Scientist: The target is photoactive yellow protein: MNDQQPTAEALESITRMNEQQLDSLPFGAIRLDANGTILSYNHAESQLTGRDPKSVIGKNFFTDVAPCTNVQGFAGRFREGMARKQLHAIFPYRFDFKMAPRDVSVTLFYSQQTDSAWVFVREEKR

The starting minibinder is: DEDEQLEPYRAAFRYFLEERGDLREMHRFLRNMRRNFRRYGASPRKRELYREMLRIFRELAREAAR

All structures and outcomes here are computed predictions, not measurements.

The first candidate is R20L+F29Y. The binder's Arg20, in helix 1, has no steady contact, while Phe29, in helix 2, rests on the target's Ser24 and Pro26. What happens?

Colleague: It scores below the starting design, which remains the running best. Leu20 reaches the target's Arg122 and Tyr29 adds Leu25, so extra contact alone is not enough.

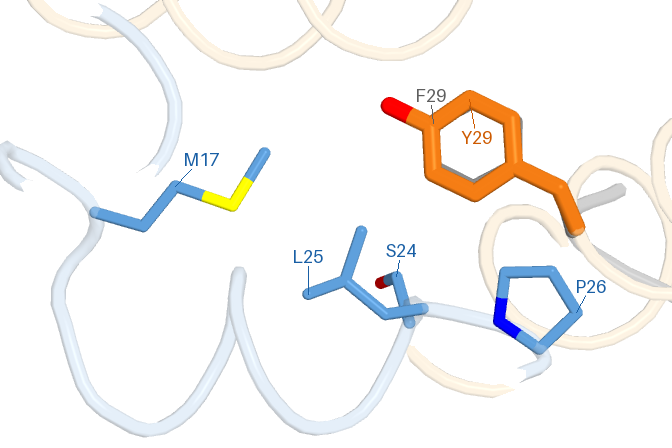
F29Y near the target's Ser24, Leu25 and Pro26, with the old side chain gray, the new one orange and target residues blue. The close-ups each come from a single predicted structure, whose polar contacts are dashed; the text goes by what most predictions agree on, which may be fewer bonds.

Scientist: What about F16Y+E25T? Phe16, in helix 1, lies against the target's Pro26 and Phe27. Glu25, in helix 2, touches Pro26 and forms a salt bridge with Arg122.

Colleague: The pair is predicted to impair binding severely, and no reliable pose emerges. Threonine cannot make that salt bridge, and tyrosine's hydroxyl may suit the nonpolar patch poorly.

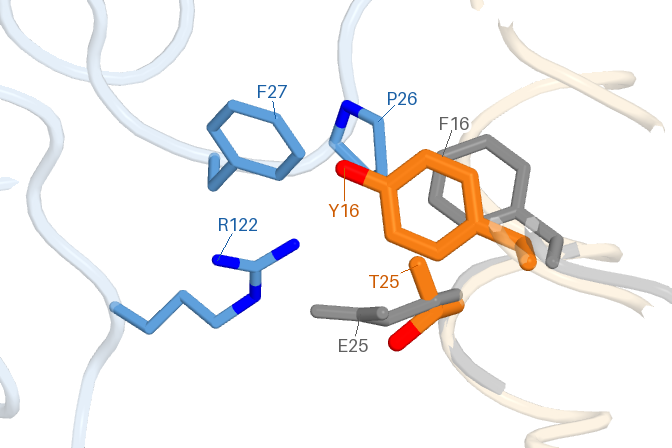
F16Y+E25T overlaid on the earlier pose, near the target's Pro26, Phe27 and Arg122.

Scientist: And Y15Q+D22M? Tyr15, in helix 1, contacts the target's Pro6 and Ala10, and the loop residue Asp22 grazes Lys125.

Colleague: It underperforms in silico, and the pose shifts. Gln15 hydrogen-bonds to the target's Thr7 and keeps Ala10, while Met22 only brushes the surface. The new bond may not repay the lost ring.

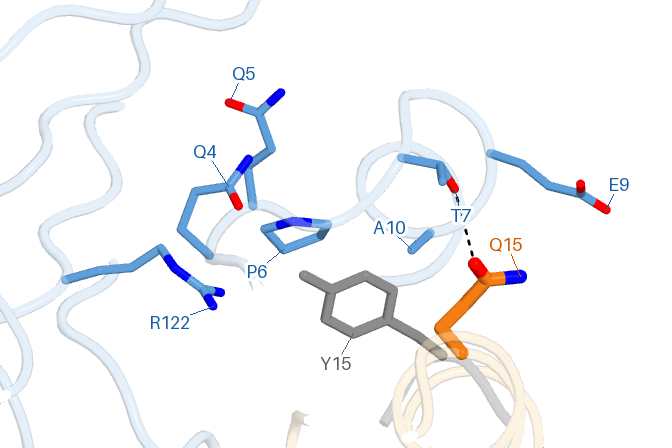
Y15Q near the target's Pro6, Thr7 and Ala10.

Scientist: N36A changes a helix 2 asparagine that hydrogen-bonds to the target's Ser24 and the backbone of Gln20. How does it fare?

Colleague: It scores level with the running best and is not kept. Ala36 hardly reaches either residue, but the binder's Arg35 and Gly41 gain hydrogen bonds to the target's His43 and Gln20, perhaps compensating.

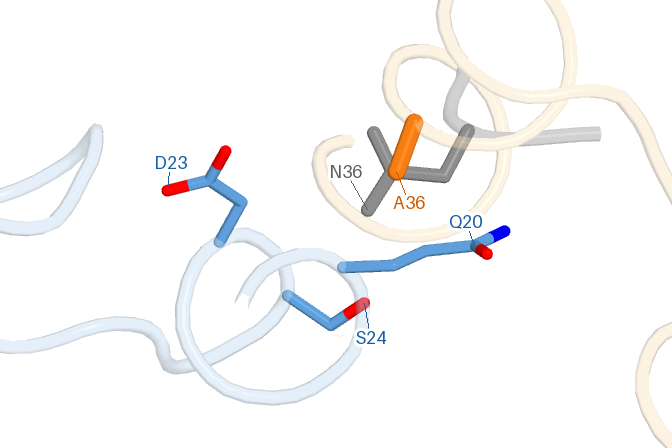
N36A near the target's Gln20, Asp23 and Ser24.

Scientist: F16R+E25D again changes the ring on the target's Pro26 and Phe27 and the acid paired with Arg122. The result?

Colleague: It is expected to be a much weaker binder, with no dependable pose. Arginine brings charge to a nonpolar patch, and aspartate may be too short for the salt bridge. Either could be responsible.

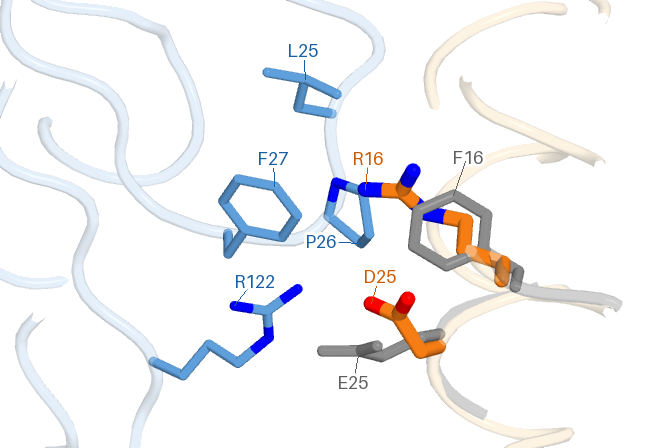
F16R+E25D overlaid on the earlier pose, near the target's Pro26, Phe27 and Arg122.

Scientist: Next is A11Q+Y15H, both in helix 1. Ala11 skims the target's Ser13, and Tyr15 leans on Pro6 and Ala10.

Colleague: This scores far below the running best, and its placement is uncertain. Glutamine might crowd the interface, or histidine might be too polar there.

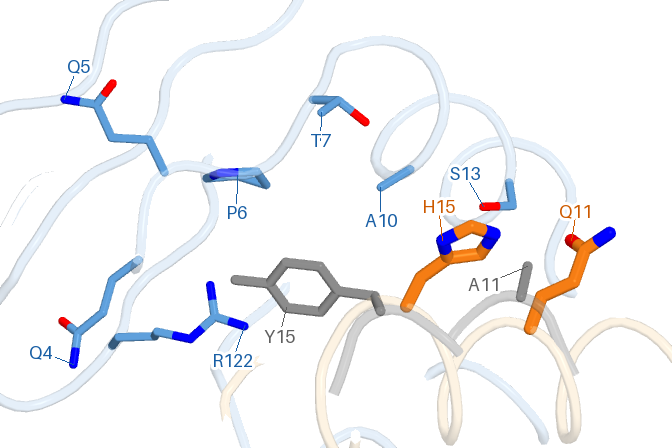
A11Q+Y15H near the target's Pro6, Ala10 and Ser13.

Scientist: How about E19F+F29I? Glu19, in helix 1, hydrogen-bonds to the target's Thr7, and Phe29 covers Ser24 and Pro26.

Colleague: They are expected to reduce affinity sharply, leaving no trustworthy pose. Phenylalanine cannot make that hydrogen bond, and branched isoleucine probably substitutes poorly for a flat ring.

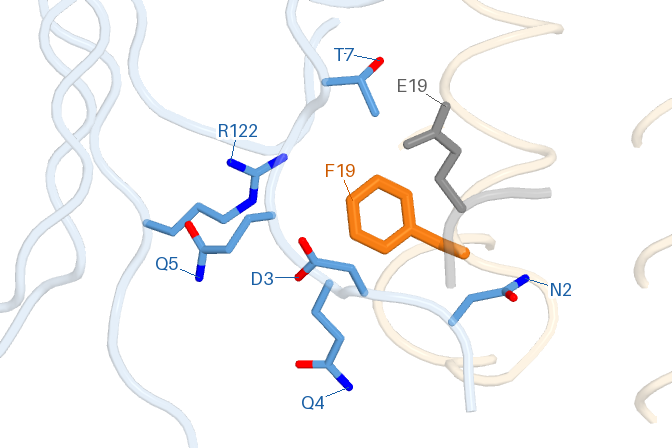
E19F overlaid on the earlier pose, near the target's Asp3, Thr7 and Arg122.

Scientist: And P8Q+M33S? Pro8, in helix 1, meets the target's Met17 and Gln21, while Met33, in helix 2, just reaches Ser24.

Colleague: The candidate underperforms badly in silico and finds no convincing pose. Both mutations replace nonpolar side chains with polar ones, which could weaken the interface or the binder's own packing.

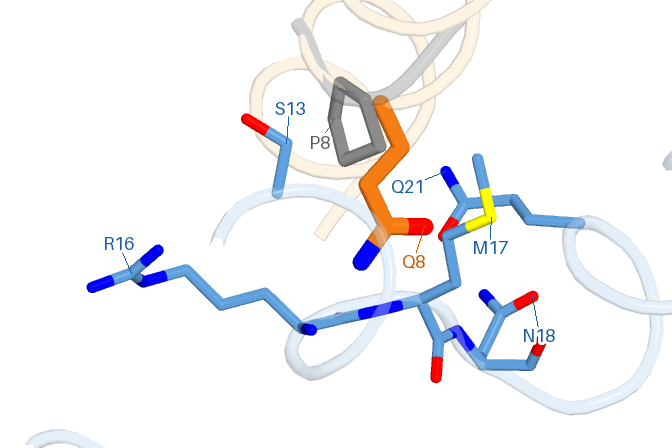
P8Q overlaid on the earlier pose, near the target's Met17 and Gln21.

Scientist: Now Y9F+F16L, both in helix 1. Tyr9 sits against the target's Gln21, and Phe16 against Pro26 and Phe27.

Colleague: These are predicted to improve binding and become the running best. Phe9 adds the target's Ser24, and Leu16 keeps both partners. The binder's Ala12 and Phe29 also reach the target's Ile14 and Leu25, respectively. Trimming the side chains may let the helices settle closer, though neither mutation can be credited alone.

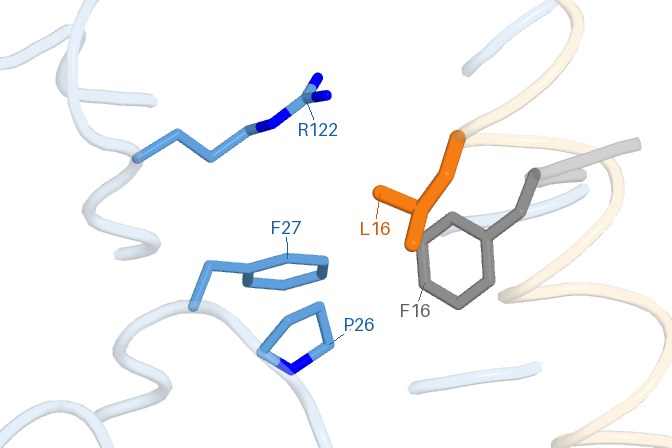
F16L near the target's Pro26, Phe27 and Arg122.

Scientist: What does Y15M do on top of that? Tyr15 now touches the target's Thr7, Ala10 and Phe27, and hydrogen-bonds to Arg122.

Colleague: It outperforms the running best in silico and replaces it. Met15 keeps the target's Thr7, Ala10 and Phe27 but gives up Arg122, and the binder's Leu16 loses its contacts. Those losses don't explain a gain, but a flexible nonpolar chain may fit more comfortably.

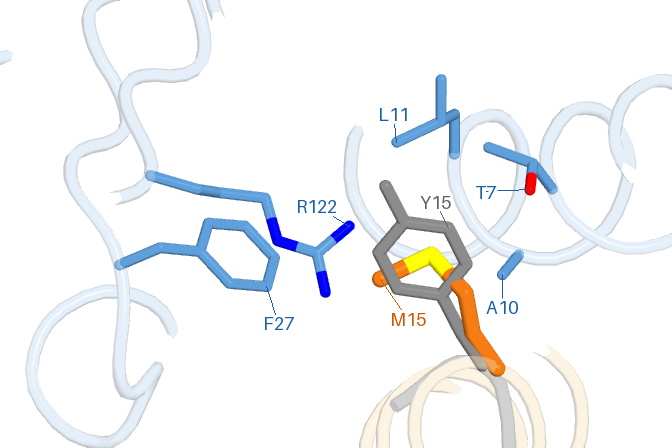
Y15M near the target's Thr7, Ala10, Phe27 and Arg122.

Scientist: Then Q5R+M15I? Gln5, in helix 1, hydrogen-bonds through its backbone to the target's Gln21, and Met15 spans Thr7, Ala10 and Phe27.

Colleague: Expect a weaker binder. Arg5 preserves the backbone bond, but Ile15 retains only the target's Ala10. Isoleucine may lack methionine's reach, although Arg5 could contribute too.

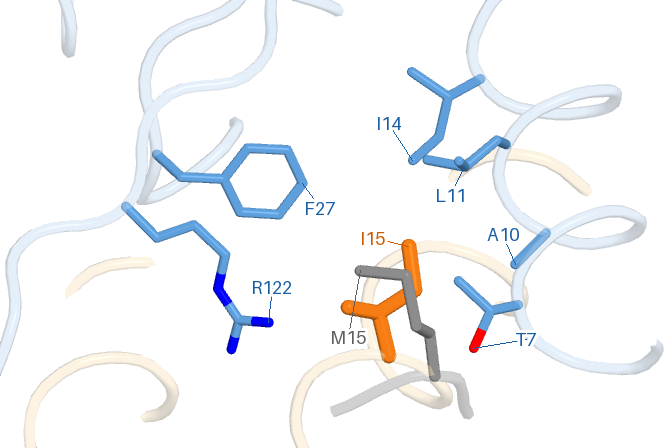
M15I near the target's Thr7, Ala10 and Phe27.

Scientist: K46Q alters a helix 3 lysine with no lasting target contact. What follows?

Colleague: Predicted binding is essentially unchanged, so the running best stays. Gln46 makes no steady contact either, which probably explains the indifference.

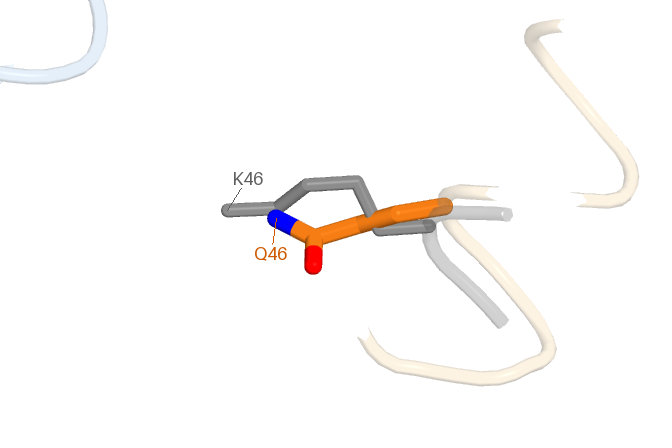
K46Q, with no target residue close enough to be drawn.

Scientist: And Q5L+R20K? Gln5 has its backbone bond to the target's Gln21, and Arg20 now grazes Lys125.

Colleague: It scores about the same and is set aside. Leu5 keeps the bond, which needs no particular side chain, and Lys20 preserves both the charge and the glancing contact.

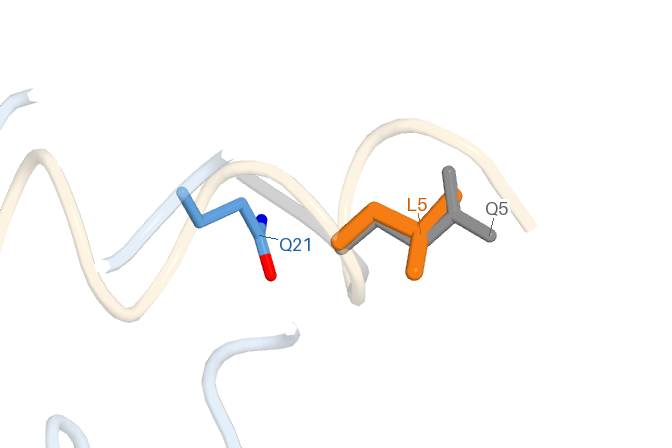
Q5L near the target's Gln21.

Scientist: What of E25L+N36A? Glu25 contacts the target's Pro26 and Arg122, while Asn36 bonds to Gln20 and Ser24.

Colleague: Together they are expected to reduce affinity. Leu25 keeps the target's Pro26 but loses the salt bridge, and Ala36 loses its hydrogen bonds. Since N36A alone was neutral in an earlier design, the salt bridge is the likelier cost.

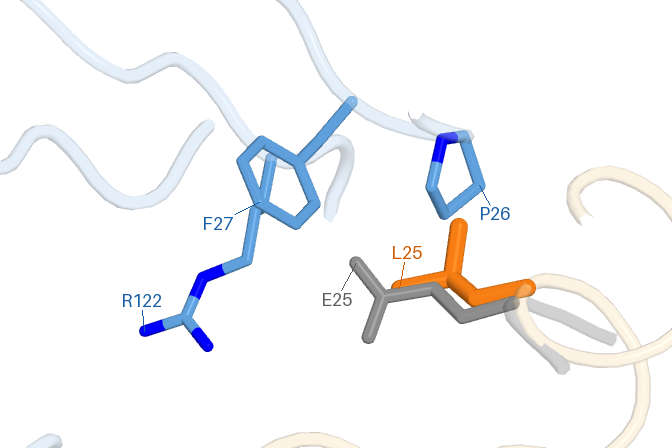
E25L near the target's Pro26, Phe27 and Arg122.

Scientist: Next comes F9W+D22P. Phe9 lies on the target's Gln21 and Ser24, and Asp22 rests against Lys125.

Colleague: It scores below the running best. Trp9 adds a hydrogen bond to the target's Ser24, but the binder's Asn36 loses its own, and Pro22 lets go of Lys125. The larger ring may disturb its neighbors, or proline may strain the loop.

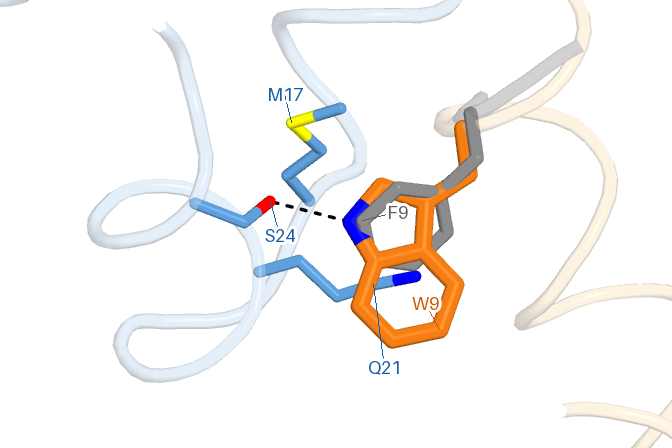
F9W near the target's Met17, Gln21 and Ser24.

Scientist: How does P8L+R20F fare? Pro8 now touches the target's Ser13 and Met17, and Arg20 only skims Lys125.

Colleague: The pair is expected to enhance affinity and becomes the running best. The pose shifts, with Leu8 adding the target's Arg16 and Phe20 settling against Pro6, Phe27 and Arg122. The binder's Met15 also reaches the target's Ile14. Broader nonpolar coverage plausibly helps, but the two mutations cannot be separated.

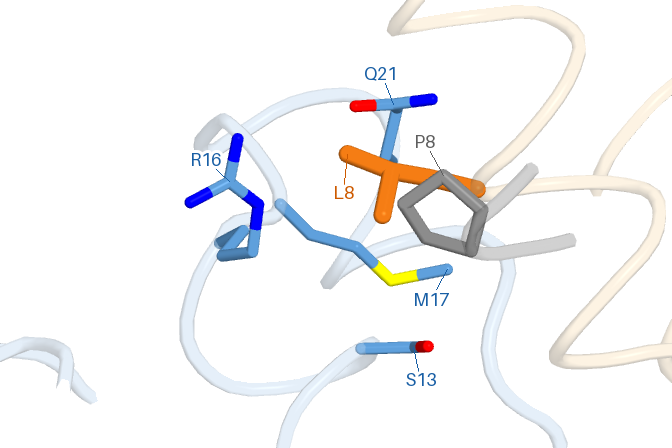
P8L near the target's Ser13, Arg16 and Met17.

Scientist: And F29Y+R45G? Phe29 covers the target's Ser24, Leu25 and Pro26, while Arg45, in helix 3, has no steady partner.

Colleague: This is predicted to impair binding. Tyr29 keeps the same partners and Gly45 gains none, so their contacts don't explain it. The hydroxyl may be unwelcome, or glycine may loosen the helix.

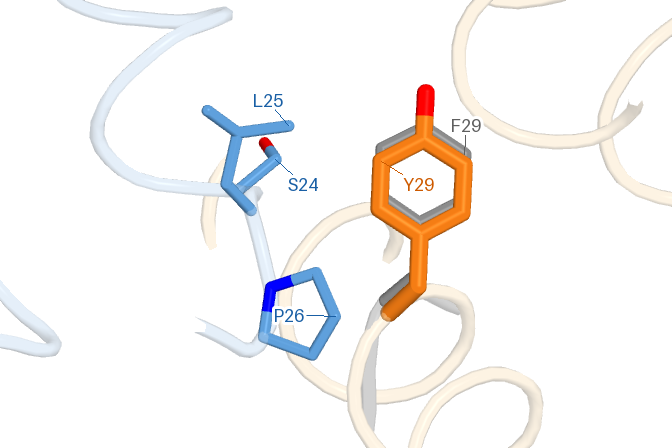
F29Y near the target's Ser24, Leu25 and Pro26.

Scientist: Q5N shortens Gln5, which now rests on the target's Gln21 as well as bonding to it through the backbone. What happens?

Colleague: It underperforms in silico. Asn5 retains both interactions, leaving no obvious cause at the interface. Asparagine's lower helix propensity is one possibility.

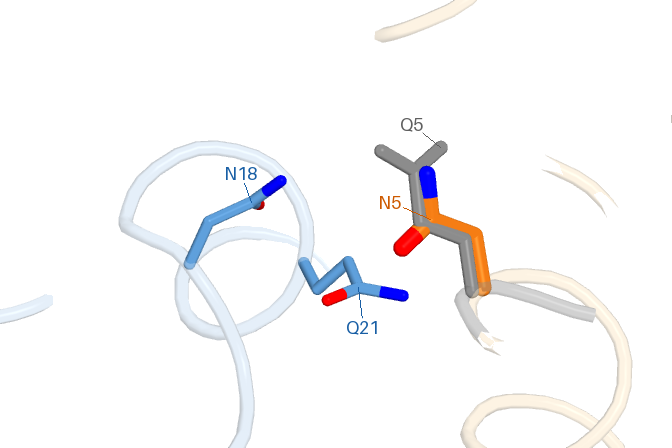
Q5N near the target's Asn18 and Gln21.

Scientist: And F29L, replacing the ring on the target's Ser24, Leu25 and Pro26?

Colleague: It scores far below the running best. Leu29 loses the target's Leu25, and the binder's Phe20 slips off Phe27. With only one mutation, this suggests that the ring's size and shape help seat the wider interface.

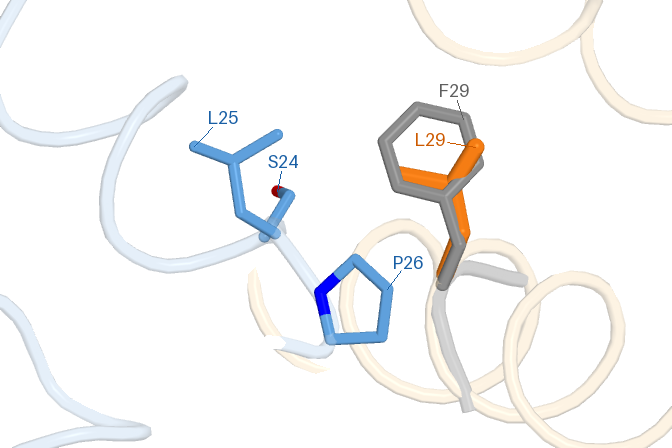
F29L near the target's Ser24, Leu25 and Pro26.

Scientist: Which design is best overall?

Colleague: The one carrying P8L+Y9F+Y15M+F16L+R20F. It is expected to be a far stronger binder than the start, and its interface is confidently predicted. Its sequence is: DEDEQLELFRAAFRMLLEEFGDLREMHRFLRNMRRNFRRYGASPRKRELYREMLRIFRELAREAAR

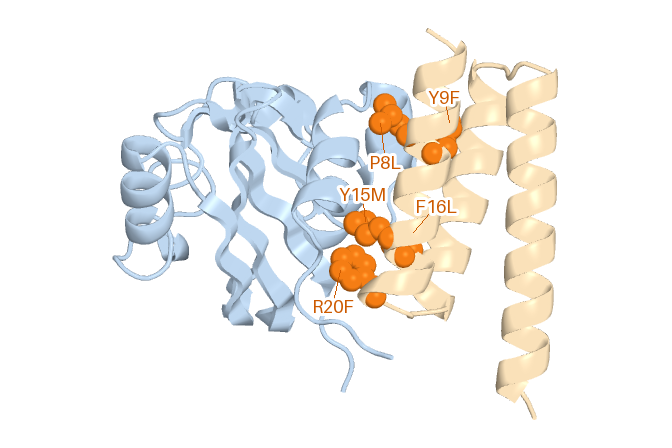
The final complex, target pale blue and binder pale orange, with side chains that differ from the start as orange spheres.

Scientist: So what does this target want from a binder?

Colleague: The predictions favor nonpolar coverage of the target's Leu25, Pro26 and Phe27 and its nearby helix. On the binder, the clearest preferences are phenylalanine at 29 and methionine at 15, each supported by a single mutation. Leucine at 8 and 16 and phenylalanine at 9 and 20 extend that surface, though they arrived in pairs.

Around it, the predictions favor keeping Glu25 for the target's Arg122 and Glu19 for Thr7, again on paired evidence. The binder's Asn32 and Asn36 bond to the target around Ser24, but Asn36 appears replaceable.

Avoid leucine at 29 and asparagine at 5. More tentatively, avoid tyrosine or isoleucine at 29, polar side chains at 8, 15 and 16, and isoleucine at 15. Fit seems to matter more than simply adding contacts or hydrogen bonds.